The target is a ferritin-like diiron domain-containing protein: MDLNDSNTLQNLKDAFAGESQANRRYLYFAAKADVEGENDVAAVFRSTAEGETGHAHGHLEYMEAIGDPATGLPIGRTSDNLKAAVAGETHEYTDMYPGMAATARDEGFDEIADWFETLAKAERSHANRFQKALDAME

The starting binder is an antibody Fv: VH: QVQLVQSGAEVKKPGASVKVSCKAFGYTFTDYKIHWVRQAPGQGLEWVGWINPKTGNTNYAQKFQGRVTMTRDTSISTAYMELSRLRSDDTAVYYCARADIVLHYLDIWGQGTMVTVSS VL: DIQMTQSPSSVSASVGDRVTIACRASESVLFFLNWYQQRPGKAPQLLIYAAEYLHSGVPSRFSGSGSGTDFTLTINSLQPEDFATYYCQQTYNLKSTFGGGTKLEIK

This is the structural model for those sequences.
């Protein structure tokens, strides 16, 4: 069976996304634990988050032959990875965050809408930085 | 099998409106955008706009702003395009096409809907 | 709106020939450029996305290149089924624009 035709591919995508989210949640929890003086607990959160990085990269290695789970573009070589990063960041600053900001404003969450608009500008800067790196590679 | 099936041909008089439907099969409707592209007889492709079925958000070519409305019904996996105040130069085949959410390449096209506007 | 100019508007060629079609954008679209083939009476079909990547099932005799404002579609060793009209499409920054098309005819 081809991986492209399998439920296993979807499971790899879901596992990668879930572990990536958990990694960021645990880093956030570790910072809170340090502020509270629970430094041993903060170390546990950080150590656990680092362990999950290896698992997430393992999932991504299996998907490399298929394409980037976020953009569908080929990945593996640095130039391909840079194109995938530019595509993802461009989508975020032109479409995703502006759309989310419009929805938040329509629903009366003006402060959150402003936050999404601010993030869109940051993602434009990221896209430009990655594009500059891609251009330098020729 | 992944496909888009459009509603049938329409004949309209100037000033009327037309609403074309586009039903999706074989994929998760809300994971992709739907673009609308038209082609007048003997002419090239002209982009009309897109809708994101997940959010309902739309974007229209400037030329159609104020005359086109794109909607969807996610419960039946169907997108719609309505064009109002029709003119004879709106006579064309209207295509819906599935677009990648990030790169907007159009990998699946409907069969096209001929809209004829004549007095 | 970003304007897309294709050249030539038509070209006559023989089976086995190499054909190059150009597409120029009025401002940079980075690599957000797609190519389509349309046979008479049919809906267009995707050939190339993101300037250079072949869509699944597209023969390797097709290739795309370019970035910024200047893009090229190349067909190596033309086949009978390649006689069609070709369109470029930019998709940078939410709005899209098609080129005017290049009709490839058998000599």

The site combines a target loop, Ala70 to Pro74, with a helical surface spanning Asp80 to Asp95 and extending to Gln131 and Leu134. Binder residues are labelled VH or VL and numbered sequentially along each chain; unlabelled residues belong to the target. All structures and outcomes here come from computation, not laboratory measurement. Each round mutates the best design so far, the parent sequence.

## Round 1: VH 57 and 102, VL 32

The mutations are VH p.Asn57Gln, VH p.Val102Glu and VL p.Phe32Ser. VH Asn57 grazes Gly99, VH Val102 rests against Thr71, Ala87 and His91, and VL Phe32 covers Ala87 and Thr90.

Predicted binding is far weaker, and no reliable complex emerges. Burying a charge and removing an aromatic ring could each spoil the packing around Ala87.

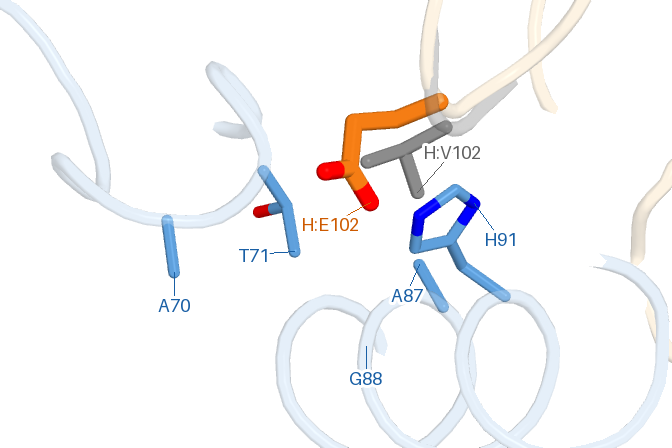
VH p.Val102Glu, with the old side chain gray, the new one orange, and target residues including Thr71, Ala87 and His91 blue. Dashes in these pictures mark polar contacts in a single prediction; the discussion ignores those that don't recur across predictions.

## Round 2: VH 57 and 105, VL 52

This round combines VH p.Asn57Tyr, VH p.Tyr105Lys and VL p.Glu52Ser. Of the old residues, only VL Glu52 makes a substantial contact, a salt bridge to Lys83.

Predicted binding is essentially unchanged, so the parent sequence stays. VL Ser52 hydrogen-bonds to Lys83, while neither new VH residue holds a target contact. The salt bridge appears replaceable, though offsetting effects are possible.

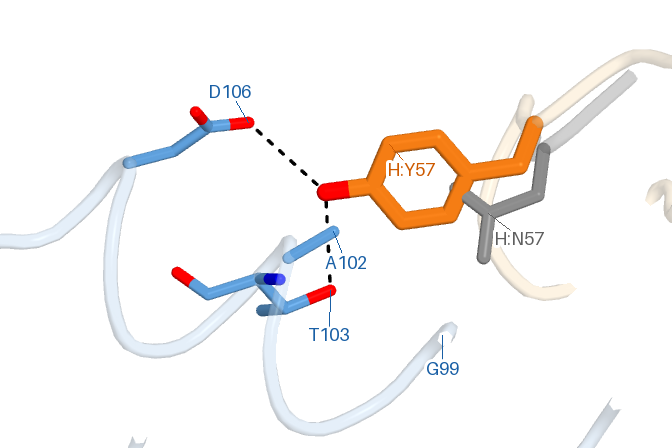
VH p.Asn57Tyr with target Gly99, Ala102, Thr103 and Asp106.

## Round 3: VL 53, 93 and 94

VL p.Tyr53Ile replaces a ring that lies on Leu73 and Pro74 and hydrogen-bonds to Asp80. In CDR-L3, VL p.Asn93Thr alters a glancing contact with Thr94, and VL p.Leu94His alters packing against Thr94 and Asp95.

The variant is a much poorer predicted binder and cannot be placed reliably. Losing the tyrosine's ring and hydroxyl is one plausible cause, and the more polar histidine is another.

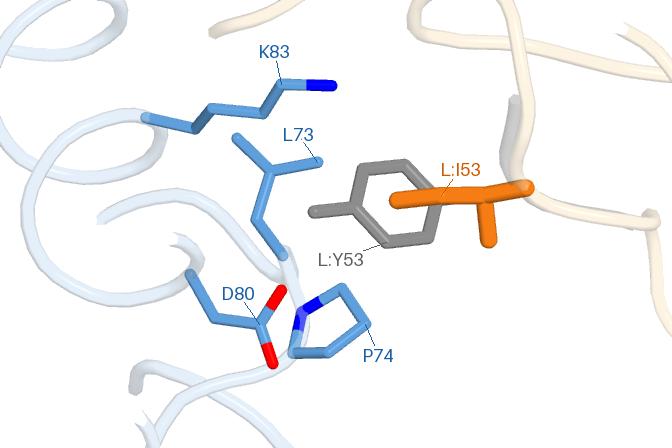
VL p.Tyr53Ile, overlaid on the parent pose, with target Leu73, Pro74, Asp80 and Lys83.

## Round 4: VL 30 and 32

CDR-L1 receives VL p.Leu30Ile and VL p.Phe32Ile. The leucine sits against Gln131, the phenylalanine against Ala87 and Thr90.

Predicted affinity is about level, and neither mutation is kept. VL Ile30 only brushes Val86 and Gln131, and VL Ile32 just reaches Thr90. These thinner contacts do not explain why the prediction holds up.

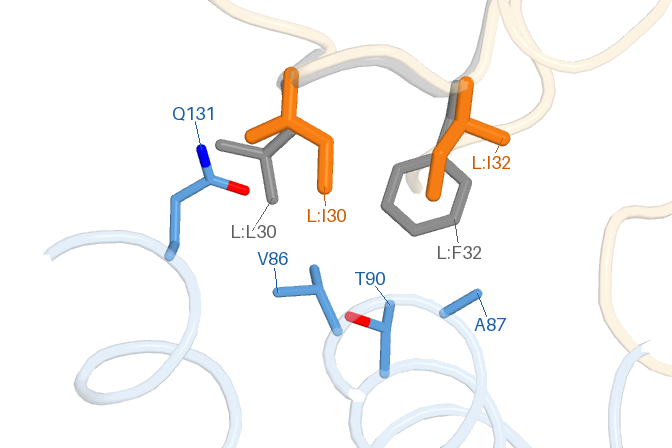
VL p.Leu30Ile and VL p.Phe32Ile with target Val86, Ala87, Thr90 and Gln131.

## Round 5: VH 102, VL 30

VH p.Val102Ile enlarges the CDR-H3 residue touching Thr71, Ala87 and His91. VL p.Leu30Gln makes the neighbor of Gln131 polar.

Predicted affinity is higher, and both mutations enter the parent sequence. Each new residue keeps its predecessor's partners, while VL Tyr92 loses a hydrogen bond to Tyr93. Isoleucine may fill more space, or glutamine may better suit a polar neighbor; this round cannot separate them.

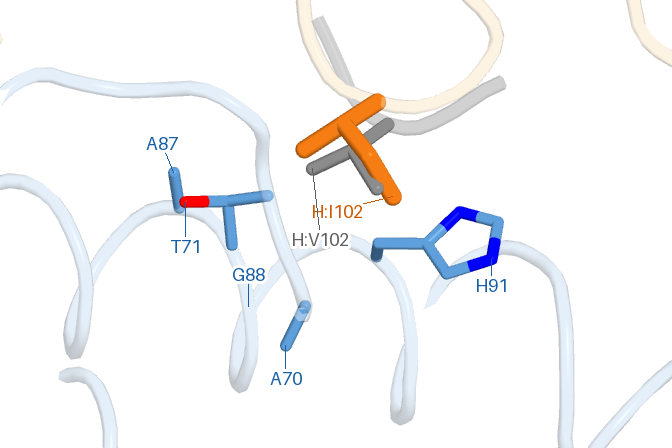
VH p.Val102Ile with target Thr71, Ala87 and His91.

## Round 6: VH 54 and 99, VL 52

VH p.Lys54Asn and VH p.Ala99Gly change residues with no lasting target contact. VL p.Glu52Asn removes the charge paired with Lys83.

Predicted binding is improved, and all three carry forward. VL Asn52 hydrogen-bonds to Lys83, as does the backbone of VL Ala50. Neutral partners may serve this lysine well, and glycine may let CDR-H3 settle differently.

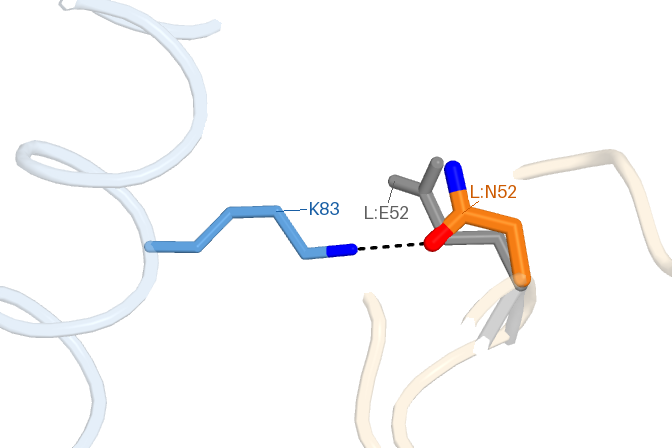
VL p.Glu52Asn with target Lys83.

## Round 7: VH 99 and 102, VL 30

Three starting residues return through VH p.Gly99Ala, VH p.Ile102Val and VL p.Gln30Leu. The glycine has no stable target partner, the isoleucine now touches Ala87 and His91, and the glutamine meets Gln131.

This combination underperforms badly in silico, yielding no dependable pose. The starting design accommodates all three residues, so their effect seems to depend on the surrounding sequence.

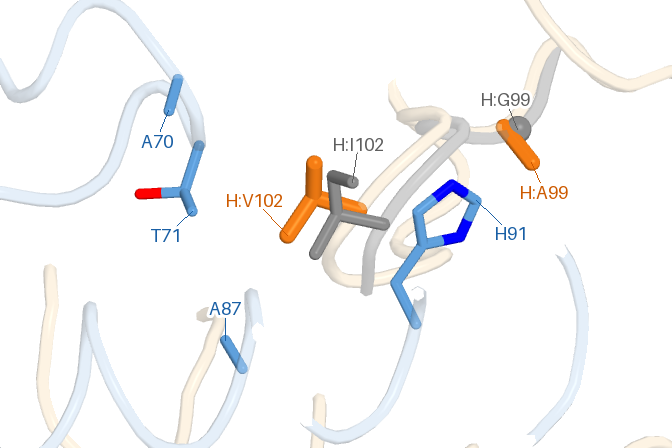
VH p.Ile102Val and VH p.Gly99Ala, overlaid on the parent pose, with target Thr71, Ala87 and His91.

## Round 8: VH 102, VL 30

VH p.Ile102Val and VL p.Gln30Leu again change the residues facing Ala87, His91 and Gln131, this time leaving VH Gly99 intact.

Predicted binding is reduced, though less severely. VH Val102 touches Thr71, Ala87 and His91, VL Leu30 meets Gln131, and the VL Tyr92 hydrogen bond returns, so contacts do not explain the decline. Only VH 99 differs from round 7, which favors glycine in this background, perhaps for its backbone freedom.

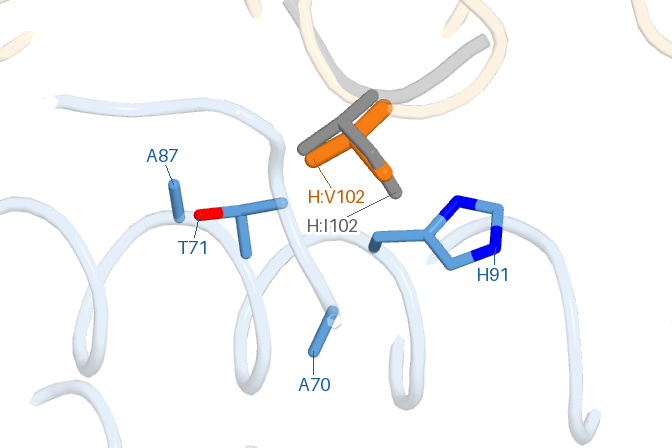
VH p.Ile102Val with target Ala70, Thr71, Ala87 and His91.

## Round 9: VL 49 and 53

VL p.Tyr49Arg changes a framework residue resting on Leu73. VL p.Tyr53Trp enlarges the ring that contacts Leu73, Pro74 and Lys83 and hydrogen-bonds to Asp80.

Predicted affinity is lower. VL Arg49 finds no steady partner, and VL Trp53 lies along Gly72, Leu73 and Pro74 without the Asp80 bond. As in round 3, the missing hydroxyl may matter, though neither round isolates it.

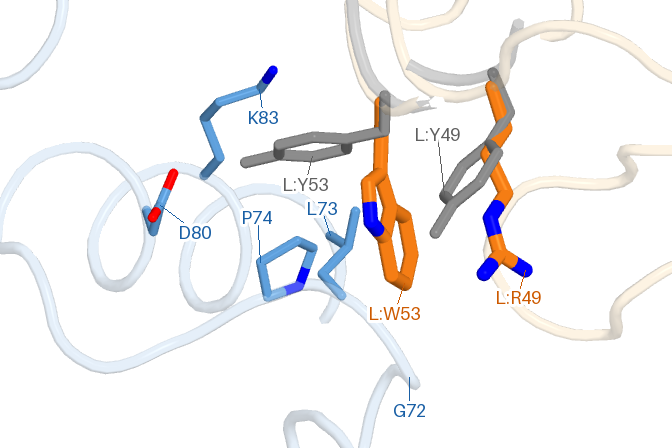
VL p.Tyr53Trp and VL p.Tyr49Arg with target Gly72, Leu73, Pro74, Asp80 and Lys83.

## Round 10: VH 103

A single mutation, VH p.Leu103Phe, replaces the CDR-H3 leucine nestled against Leu73.

Predicted binding is much weaker, with no trustworthy pose to inspect. The rigid ring is probably too bulky for the space beside the target loop.

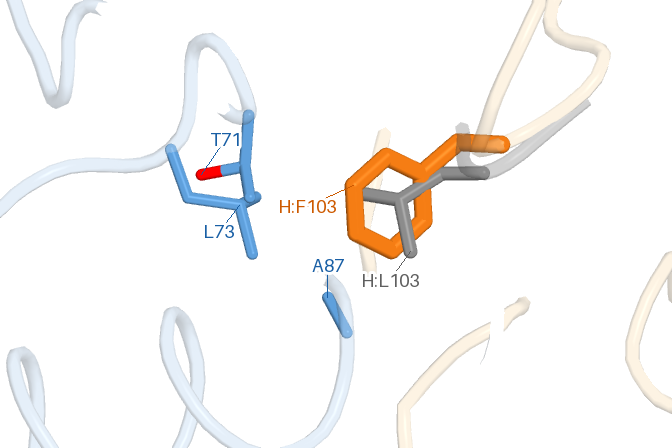
VH p.Leu103Phe with target Thr71, Leu73 and Ala87.

## Round 11: VH 102

VH p.Ile102Leu swaps the side chain on Ala87 and His91 for its isomer.

The result is a far poorer predicted binder whose placement is uncertain. Size and hydrophobicity hardly change, which points to shape: isoleucine and valine branch at the beta carbon, whereas leucine branches farther out.

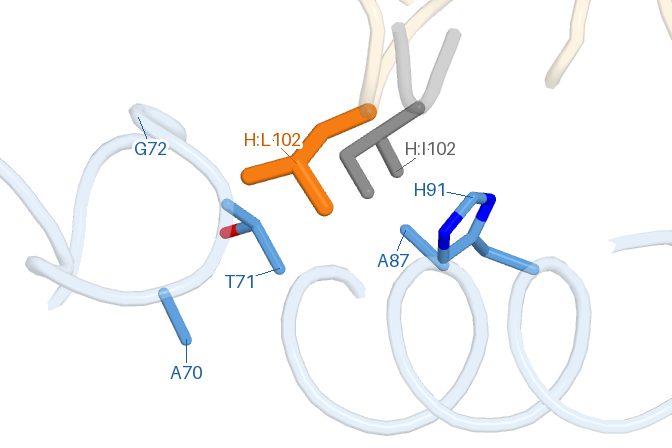
VH p.Ile102Leu, overlaid on the parent pose, with target Thr71, Ala87 and His91.

## Round 12: VH 105

VH p.Tyr105Lys, part of round 2, now appears alone. The tyrosine makes no persistent target contact.

The variant outperforms the parent sequence in silico and replaces it. The lysine has no steady target contact either, but VH Ile101 gains packing and a backbone hydrogen bond with His91, and VH Ile102 regains Thr71. VL Tyr49 and VL Tyr53 release Leu73. The benefit looks indirect, perhaps a shift of CDR-H3, and the different sequence in round 2 may mask it.

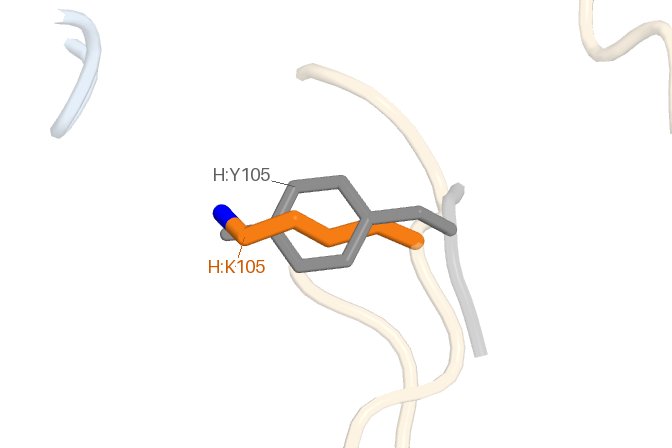
VH p.Tyr105Lys, with no target residue near enough to draw.

## Round 13: VH 102

VH p.Ile102Val alone trims one carbon from the residue against Thr71, Ala87 and His91.

Predicted binding is about the same, and isoleucine stays. Valine keeps the same partners, consistent with a preference for beta branching. This hints that VL Gln30 accounts for the differences in rounds 5 and 8, although the background has since changed.

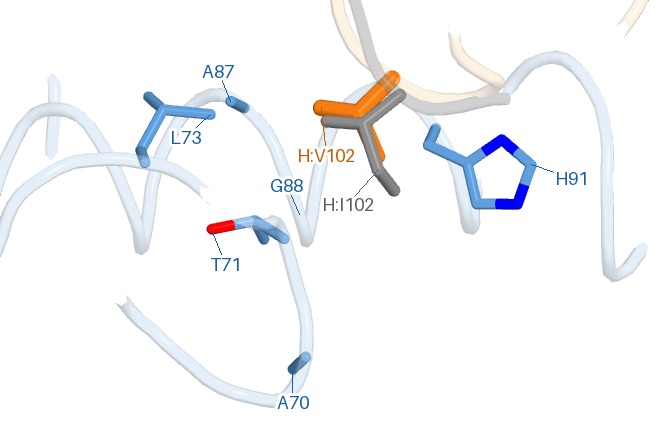
VH p.Ile102Val with target Thr71, Leu73, Ala87 and His91.

## Round 14: VH 101 and 103, VL 31

VH p.Ile101Gly and VH p.Leu103Val shrink the residues on His91 and Leu73, respectively. VL p.Phe31Trp enlarges the ring spanning Lys83, Val86, Ala87 and Leu134.

Predicted binding is weaker, so the parent sequence stands. VH Gly101 keeps the backbone bond to His91 but loses the packing, and VH Val103 still reaches Leu73. VL Trp31 gives up Leu134 and hydrogen-bonds to Gln131, while VL Gln30 loses its own bond there and VL Phe32 leaves Ala87. The lost packing may outweigh new Leu73 contacts from VH Ile102 and VL Tyr49.

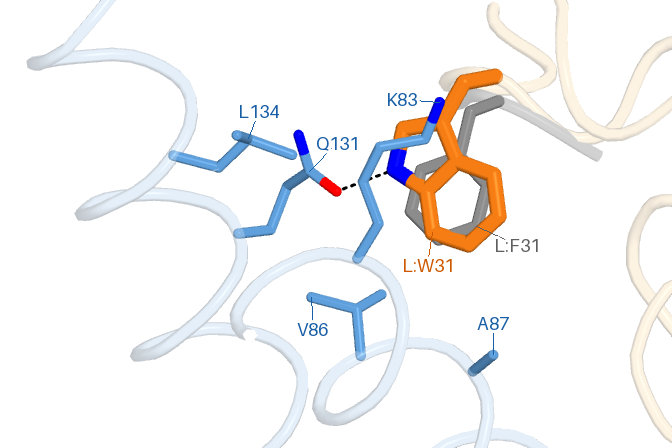
VL p.Phe31Trp with target Lys83, Val86, Ala87, Gln131 and Leu134.

## What the predictions favor

The best design overall comes from round 12: VH: QVQLVQSGAEVKKPGASVKVSCKAFGYTFTDYKIHWVRQAPGQGLEWVGWINPNTGNTNYAQKFQGRVTMTRDTSISTAYMELSRLRSDDTAVYYCARGDIILHKLDIWGQGTMVTVSS VL: DIQMTQSPSSVSASVGDRVTIACRASESVQFFLNWYQQRPGKAPQLLIYAANYLHSGVPSRFSGSGSGTDFTLTINSLQPEDFATYYCQQTYNLKSTFGGGTKLEIK

It carries VH p.Lys54Asn, p.Ala99Gly, p.Val102Ile and p.Tyr105Lys, plus VL p.Leu30Gln and p.Glu52Asn. Its predicted binding is far stronger than the starting design's, with moderate confidence in the modelled interface.

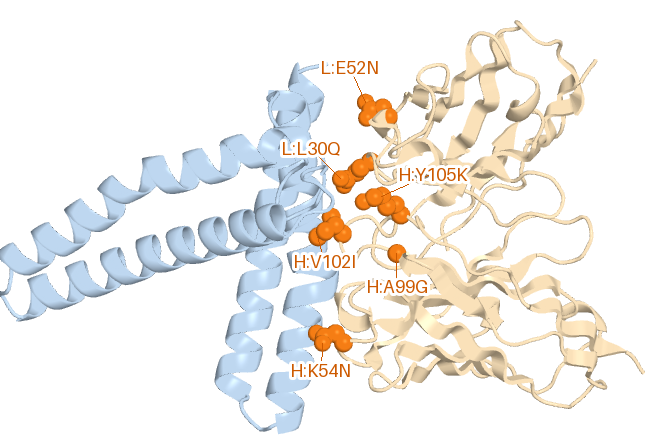
The final complex, with the target pale blue, the binder pale orange, and side chains that differ from the start as orange spheres.

The predictions favor an aliphatic CDR-H3 tip: VH Ile101 on His91, beta-branched isoleucine or valine at VH 102 beside Thr71 and Ala87, and VH Leu103 on Leu73. VH Gly99 and VH Lys105 appear to help indirectly. VL Phe31 and VL Phe32 cover the helix around Val86 and Ala87, although isoleucine at VL 32 is tolerated in one pairing.

Around this core, the favored design offers polar partners: VL Gln30 for Gln131, VL Asn52 for Lys83 and VL Tyr53 for Asp80. It also retains VL Leu94 against Thr94 and the untested salt bridge from VH Lys33 to Asp95.

The clearest things to avoid are leucine at VH 102 and phenylalanine at VH 103. The predictions also lean against glutamate at VH 102, serine at VL 32 and replacing VL Tyr53, though that evidence comes only from combined mutations.